# Reading a designed interface on a putative pre-16S rRNA nuclease, one mutation at a time

The target is a putative pre-16S rRNA nuclease from Armatimonadota, and the binder is a 93-residue minibinder.

Target sequence: MTGLPTAGRIMALDIGSRTIGVAISDETRTIGQPLLTLERPSEGIRRPIGALRRLVKEWAITEIVVGLPLTLDGEMGAQAHRAEAFAETLRHRLGLPVALQDERLTTYEADEALREDGLTPQERKQHVDAVAASLILRRYLAARAGSC

Starting binder: QISLKELIELAKKKVKQAMELKLFKLVLSENGIKNNEENRKIFFLFALKRAIEKYEEKKKNGEEIEAEELVYEAIDEGLDELVKKFKELMAKQ

Folding the sequences together gives this model.
Amino acid sequence: MTGLPTAGRIMALDIGSRTIGVAISDETRTIGQPLLTLERPSEGIRRPIGALRRLVKEWAITEIVVGLPLTLDGEMGAQAHRAEAFAETLRHRLGLPVALQDERLTTYEADEALREDGLTPQERKQHVDAVAASLILRRYLAARAGSC
Amino acid sequence: QISLKELIELAKKKVKQAMELKLFKLVLSENGIKNNEENRKIFFLFALKRAIEKYEEKKKNGEEIEAEELVYEAIDEGLDELVKKFKELMAKQ
């Protein structure tokens, strides 16, 4: 059933046009925190999976959640289709469950949280993707706790 | 220790699987590449060639071969090569 035994860490991803923000949970899946941002030096959407595979091994990740950037109307635009396609490839290559989490306004919330921590606009720009990923993770964890 | 024959069979299987995923289809459509038999064959050959090249290089250097990782790298590079080929062809029109 549910409880304190670890199910392994969850890794959350915020898929941007040039970057992927990465956050991870603790082993009990109670809290999430930003980890890092991966660069995507060219236009493709496929390239960082090798780096993600290494992170999965390093942190003993057992589940992934990918932000789903729906339009404000809740529809899948081009970015949401890219996120879905990326999630499908992750499931296939990593052999892990990959969930999609509505991420509308998470970048906005991430920037606000960094401003409250006293970071300059330039410092916030450097960290916002990883913080957005942590907000995606917190929403996912909250939704799972509510479902039980 | 995987043989070249075993690596080729793994690569063929993984390349065919990759062509069925949304990511492959999306990359082709976003770059104006028709998802037809000819272009899939070109991608297949690019990816297979890259896998064999990587295998032979690692074997020559005495390096340990992680077969699935090597094949996935070859798939990604083969898809990049396909996109590059078509960008060059379109630039000539």
């Amino acid at each position: 059933m549910t409880g304190l035994p670890t199910a392994g860490r969850i890794m959350a991803l915020d898929i941007g046009s040039r970057t992927i923000g990465v956050a991870i949970s603790d082993e009990t899946r109670t809290i999430g925190q930003p980890l890092l941002t991966l660069e995507r030096p060219s236009e493709g959407i496929r390239r960082p999976i090798g780096a993600l595979r290494r992170l999965v091994k390093e942190w003993a990740i057992t589940e992934i959640v990918v932000g789903l950037p729906l339009t404000l109307d809740g529809e899948m635009g081009a970015q949401a289709h890219r996120a879905e396609a990326f999630a499908e490839t992750l499931r296939h290559r990593l052999g892990l469950p990959v969930a999609l989490q509505d991420e509308r306004l998470t970048t906005y919330e991430a920037d606000e949280a960094l401003r409250e921590d006293g970071l300059t606009p330039q410092e916030r720009k450097q960290h916002v993707d990883a913080v957005a990923a942590s907000l995606i993770l917190r929403r996912y964890l909250a939704a799972r706790a509510g479902s039980c | 220790q995987i043989s070249l024959k075993e690596l080729i069979e793994l690569a063929k299987k993984k390349v065919k699987q990759a062509m069925e995923l949304k990511l492959f289809k999306l990359v082709l459509s976003e770059n104006g590449i028709k998802n037809n038999e000819e272009n899939r064959k070109i991608f297949f050959l690019f990816a297979l060639k890259r896998a064999i090249e990587k295998y032979e290089e690692k074997k020559k250097n005495g390096e340990e071969i992680e077969a699935e990782e090597l094949v996935y790298e070859a798939i990604d590079e083969g898809l990049d090569e396909l996109v590059k080929k078509f960008k060059e062809l379109m630039a000539k029109q």

Every structure here is a computer model, and every verdict on binding comes from a score computed on that modelled interface, not from an experiment.

1. True or false: L to E at position 23 strengthens predicted binding to the target. L23 sits on the binder's helix 2, where it packs against I45, R46, A85 and T89 of the target. True; binding is predicted to improve, and E23 is carried forward. The new side chain forms a salt bridge with the target's R47 and a hydrogen bond to T89. The likely reason is charge: an acid suits a spot beside an arginine better than a greasy side chain does.

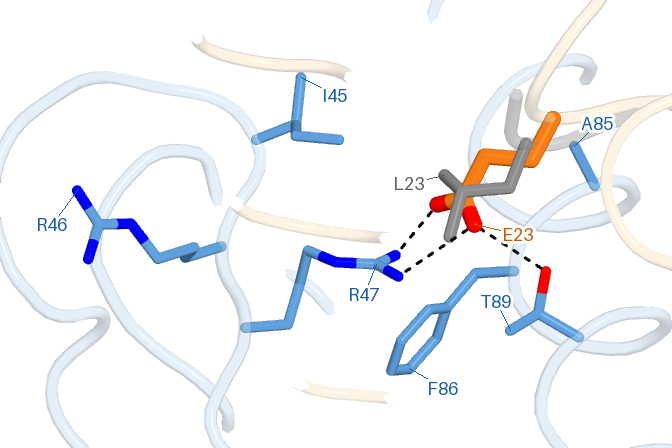
L23E in close-up, with the old side chain in gray, the new one in orange and target residues I45, R46, R47, A85, F86 and T89 in blue. Throughout, dashed lines are the polar contacts of just the one model drawn; the description keeps to bonds found in a majority of the models.

2. Real talk, is Y to N at position 72 bad news for predicted binding? Y72 is on the binder's helix 4, with its ring packed against the target's R93. Yes, binding is predicted to suffer badly, and the parent keeps its tyrosine. The model no longer places this mutant on the target with any confidence, so there are no new contacts to read. Asparagine is small and polar, and probably can't replace the broad aromatic surface that covered R93.

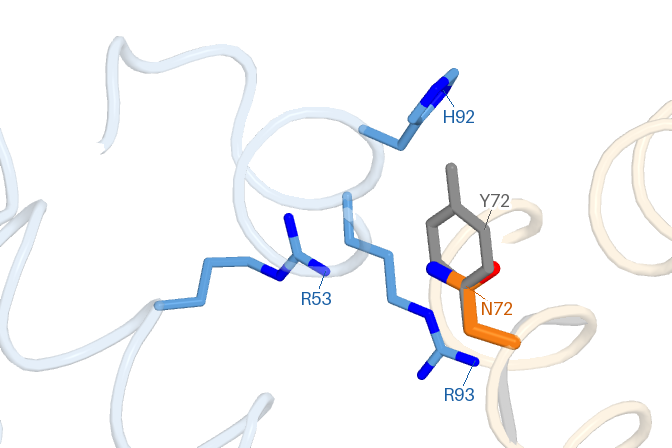
Y72N laid onto the earlier design's pose, with target residues R53, H92 and R93.

3. What verdict would you give a four-part mutant, K to E at position 12, Q to E at 17, E to D at 66 and Y to F at 72, for binding the target? In the parent, only Y72 has a steady contact among these, packing on the target's R93. Favourable; binding is predicted to go up, and all four mutations are carried forward. F72 still packs on R93, E17 now packs on H92 and hydrogen-bonds to it, and the unchanged E68 gains a salt bridge with R53. Added acid near a basic surface may help, but the mutations came together, so none can claim the credit.

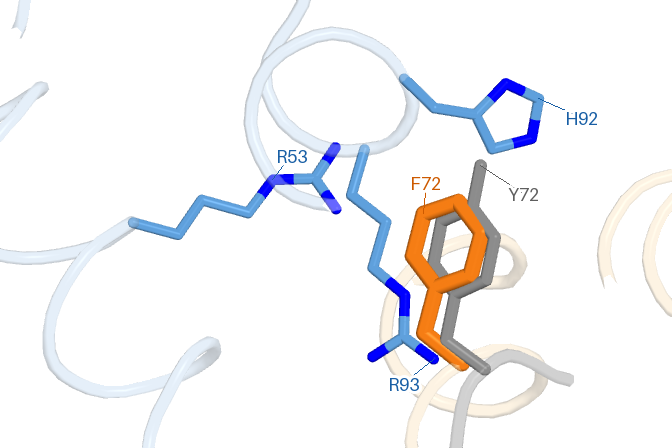
Y72F, one of the four mutations, with target residues R53, H92 and R93.

4. Consider D to G at position 76. Does it raise, lower, or preserve predicted binding to the target? D76, on the binder's helix 4, holds a salt bridge with the target's R93. Lowers it, by a large predicted margin, so D76 stays. The model finds no reliable placement for the mutant. Glycine has no side chain to answer the arginine's charge, and it also tends to loosen helices; either could be to blame.

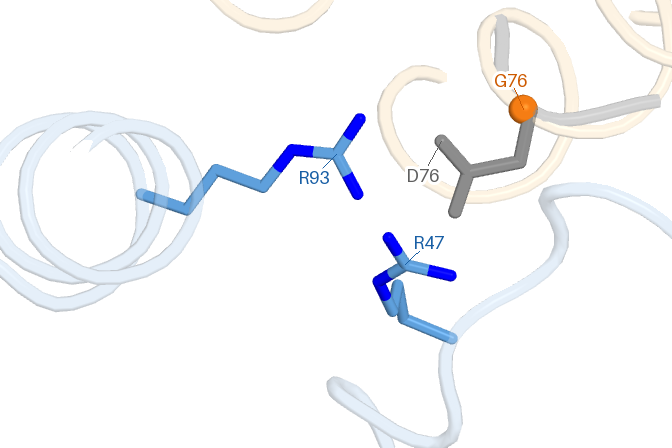
D76G laid onto the earlier design's pose, with target residues R47 and R93.

5. True or false: F to D at position 72 strengthens predicted binding to the target. The parent's F72 packs on the target's R93, and the acid would sit close to arginines. False; binding is predicted to get much weaker, and F72 stays. D72 does form salt bridges with R53 and R93, and packs on I49, yet the binder's K22 loses its salt bridge with the target's E84. The new charge pairs apparently don't make up for the lost aromatic ring.

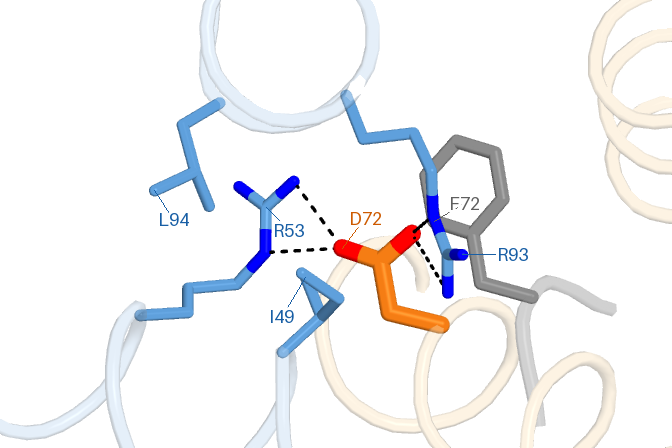
F72D in close-up, with target residues I49, R53, R93 and L94.

6. Real talk, is the combination of L to I at position 21, E to N at 30, E to T at 77 and D to I at 80 bad news for predicted binding? In the parent, L21 packs on the target's E88 and H92, E30 forms a salt bridge with R82, and E77 only grazes R46. D80 does more: a salt bridge with R46, plus packing on I45 and a hydrogen bond to its backbone. Yes, binding is predicted to suffer badly, and none of the four is kept. The mutant has no trustworthy pose. Three acids facing arginines vanish at once, a plausible cause, though the test can't separate them from the change at 21.

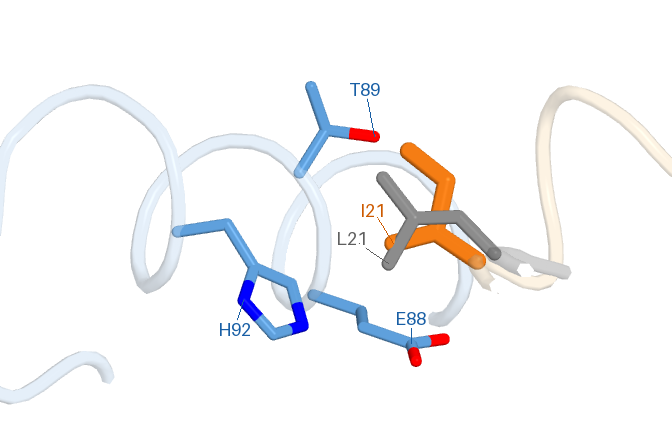
L21I, one of the four mutations, with target residues E88, T89 and H92.

7. What verdict would you give E to W at position 69 for binding the target? E69, on the binder's helix 4, has a salt bridge with the target's R53. Favourable; binding is predicted to go up, and W69 joins the parent. The tryptophan packs across I49, R53, R93 and L94, while the neighbouring E68 loses its own salt bridge with R53. A large aromatic ring can cover both greasy residues and arginine side chains, which probably outweighs the lost charge pairs.

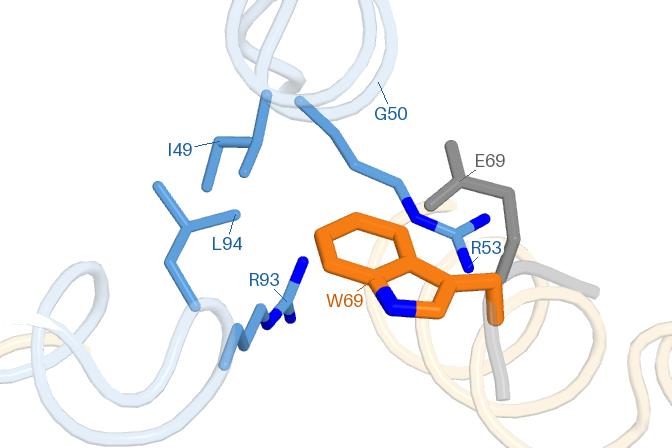
E69W in close-up, with target residues I49, G50, R53, R93 and L94.

8. Consider D to E at position 80. Does it raise, lower, or preserve predicted binding to the target? D80 has a salt bridge with the target's R46, a hydrogen bond to the backbone of I45, and packing on G44 and I45. Preserves it, as far as the prediction can tell, and the parent keeps D80. E80 retains the salt bridge and hydrogen-bonds to the backbone of R46 instead. Same charge, slightly longer reach: the arginine seems satisfied either way.

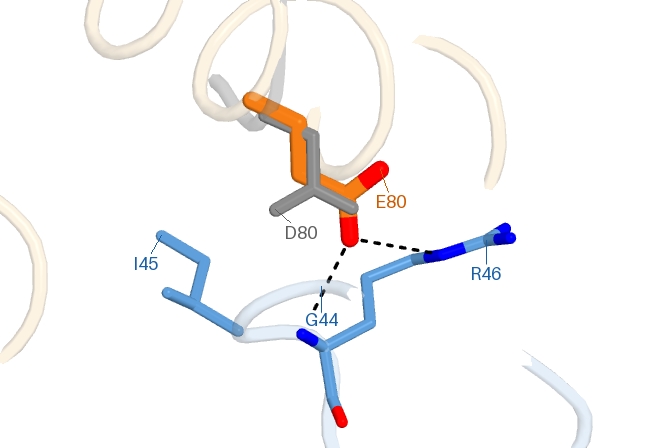
D80E in close-up, with target residues G44, I45 and R46.

9. True or false: Q to S at position 1 strengthens predicted binding to the target. Q1 lies in the loop at the binder's start and has no steady contact with the target. False; predicted binding is essentially unchanged, and Q1 stays. S1 has no steady contact either, which fits the flat result.

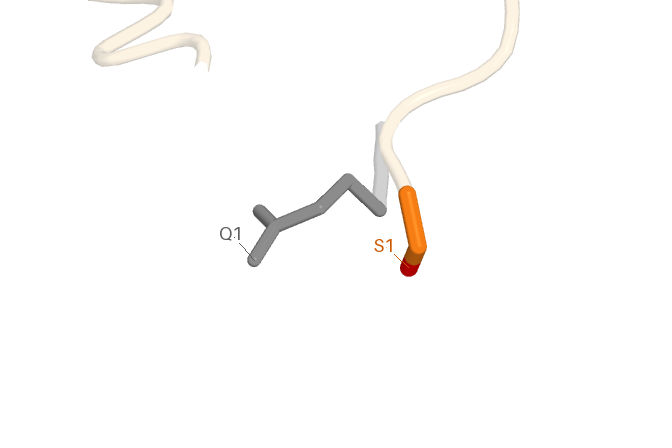
Q1S in close-up, where no target residue is near enough to be drawn.

10. Real talk, is D to K at position 80 bad news for predicted binding? This is the same D80, with its salt bridge to the target's R46 and its contacts at G44 and I45. Yes, binding is predicted to suffer badly, and D80 stays. The model gives no dependable pose. Lysine puts a positive charge where the target already has one, so repulsion from R46 is the likely trouble.

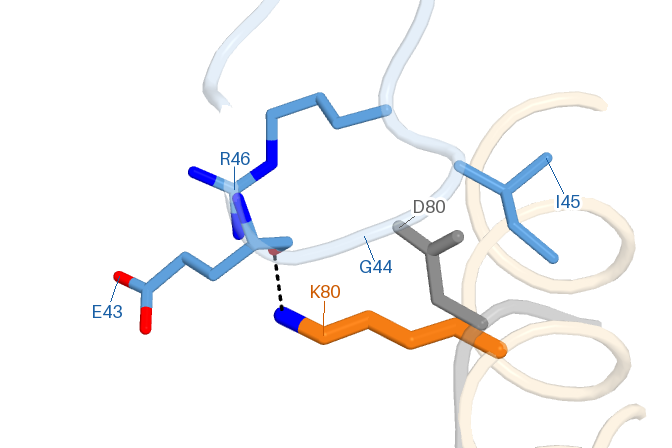
D80K in close-up, with target residues E43, G44, I45 and R46.

11. What verdict would you give E to K at position 56 for binding the target? E56 is on the binder's helix 3 and makes no steady contact with the target. Neutral; binding is predicted to stay flat, and E56 remains. K56 touches nothing on the target either. The binder's E77 loses a salt bridge with R46 in this model, but the prediction hardly registers it.

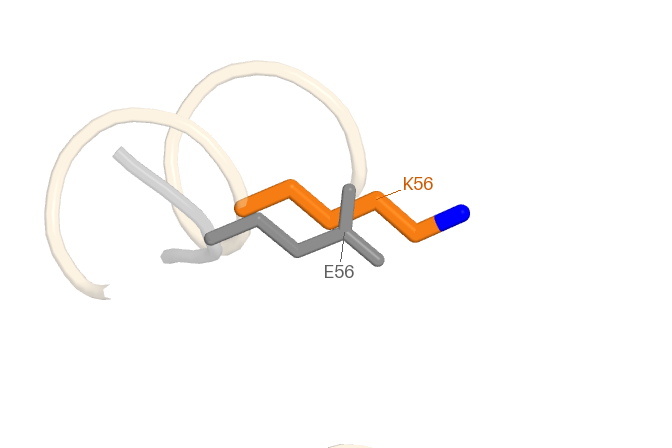
K56 in place of E56, with no target residue near enough to be drawn.

12. Consider L to E at position 21. Does it raise, lower, or preserve predicted binding to the target? L21, in the loop leading into helix 2, packs on the target's E88 and H92. Lowers it, by a large predicted margin, and L21 stays. E21 packs on H92 and hydrogen-bonds to it, but the binder's E17 loses those same contacts. The swap gains little at H92, and it probably costs something to set an acid near the target's own E88.

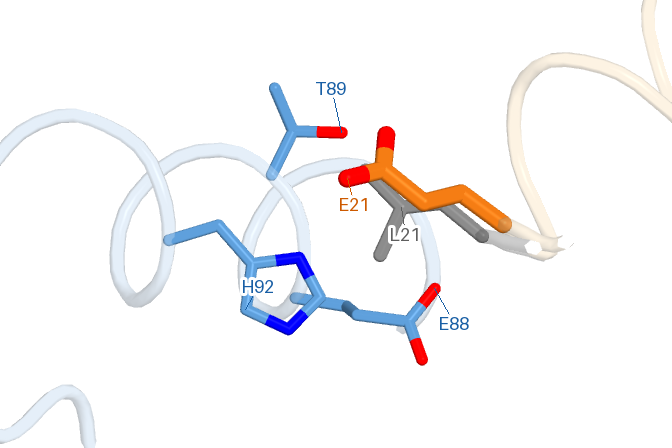
L21E in close-up, with target residues E88, T89 and H92.

13. True or false: E to Q at position 30 strengthens predicted binding to the target. E30, on the binder's helix 2, forms a salt bridge with the target's R82. False; binding is predicted to get weaker, and E30 stays. Q30 has only a marginal contact with R82. Glutamine is nearly the same size as glutamate but uncharged, so the missing charge is the likely reason.

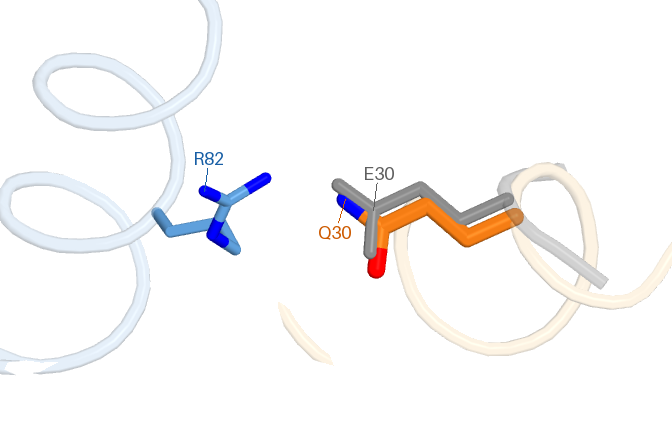
E30Q in close-up, with target residue R82.

14. Real talk, is the set E to R at position 17, E to M at 23, L to M at 26 and D to E at 80 bad news for predicted binding? In the parent, E17 contacts the target's H92, E23 bridges to R47 and hydrogen-bonds to T89, L26 packs on H81, and D80 bridges to R46. Yes, binding is predicted to suffer, and the parent is unchanged. M23 and M26 pack on several residues, including A85, and E80 keeps its salt bridge, but R17 hardly meets H92. Losing the acid at 23 may matter, though the set can't prove it; D to E at 80 looked harmless alone.

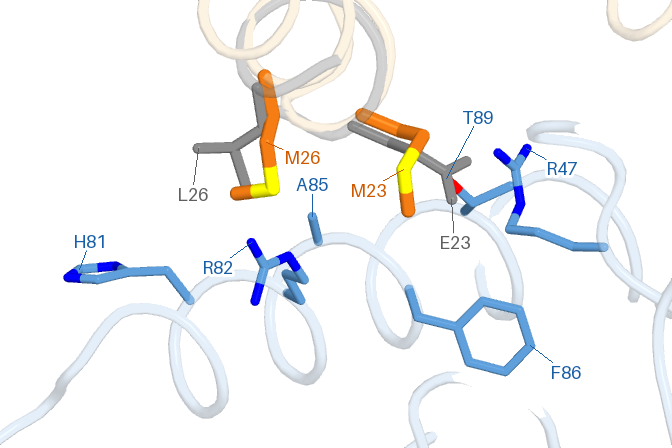
E23M and L26M, two of the four mutations, with target residues R47, H81, R82, A85, F86 and T89.

15. What verdict would you give F to S at position 72 for binding the target? F72 packs on the target's R93. Unfavourable; binding is predicted to go down sharply, and F72 stays. S72 hydrogen-bonds to R93 through both its side chain and its backbone, while the binder's D80 loses its salt bridge with R46. Hydrogen bonds from a small side chain seem a poor trade for the ring's surface.

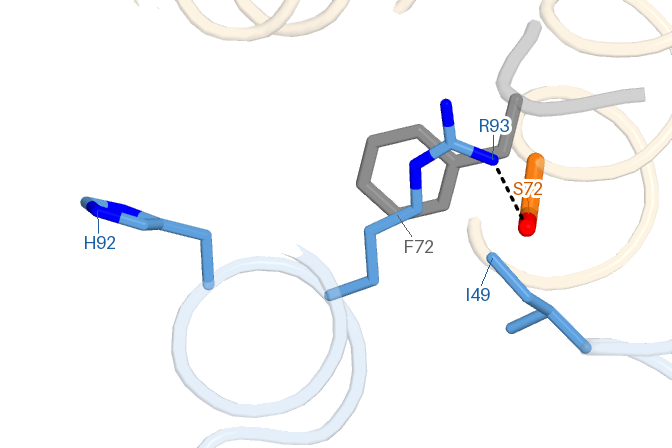
F72S in close-up, with target residues I49, H92 and R93.

16. Consider E to R at position 23. Does it raise, lower, or preserve predicted binding to the target? E23 has its salt bridge with the target's R47 and its hydrogen bond to T89. Lowers it, by a large predicted margin, and E23 stays. R23 packs on I45 instead, and the binder's D76 loses its salt bridge with R93. Reversing the charge beside R47 most likely replaces attraction with repulsion.

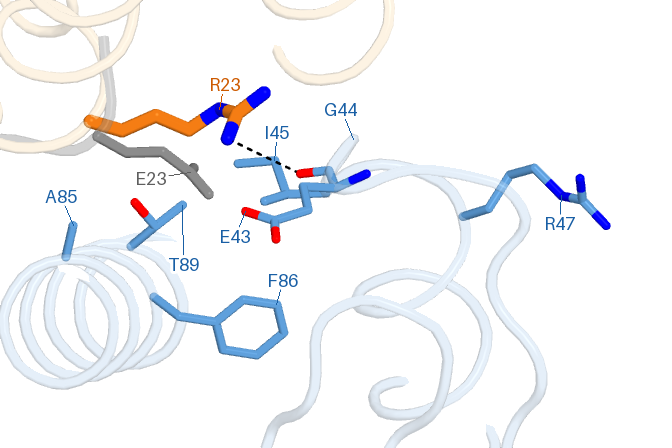
E23R in close-up, with target residues E43, G44, I45, R47, A85, F86 and T89.

The overall best is the parent carrying E12, E17, E23, D66, W69 and F72, predicted to bind far better than the starting design.

Final binder: QISLKELIELAEKKVKEAMELKEFKLVLSENGIKNNEENRKIFFLFALKRAIEKYEEKKKNGEEIDAEWLVFEAIDEGLDELVKKFKELMAKQ

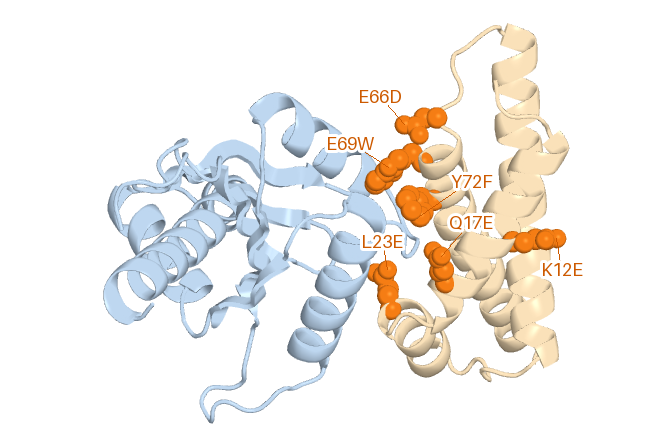
The whole final complex, with the target in pale blue, the binder in pale orange and the side chains that differ from the start as orange spheres.

What does this target want from a binder? Its contact surface is rich in arginine, and the predictions favor answering it with acids. Glutamate at 23 faces R47, glutamate at 30 faces R82, and aspartate at 76 faces R93. At 80, facing R46, aspartate and glutamate do about equally well. Avoid positive charge at 23 and 80, and avoid simply neutralizing 30.

Charge isn't the whole story, though. Position 72 wants an aromatic ring over R93: asparagine, aspartate and serine all fare far worse there, even when they form new polar contacts. Phenylalanine arrived in a group, so its edge over tyrosine is unproven. Position 69 favors tryptophan, which spreads over I49, R53, R93 and L94. Position 21 favors leucine near E88 and H92; glutamate is a poor fit, and isoleucine was tried only within a losing group.

Glutamate at 17 looks reasonable beside H92, but it too was never tested alone. Positions 1 and 56, away from the target, appear free to vary, at least for the single swaps tried.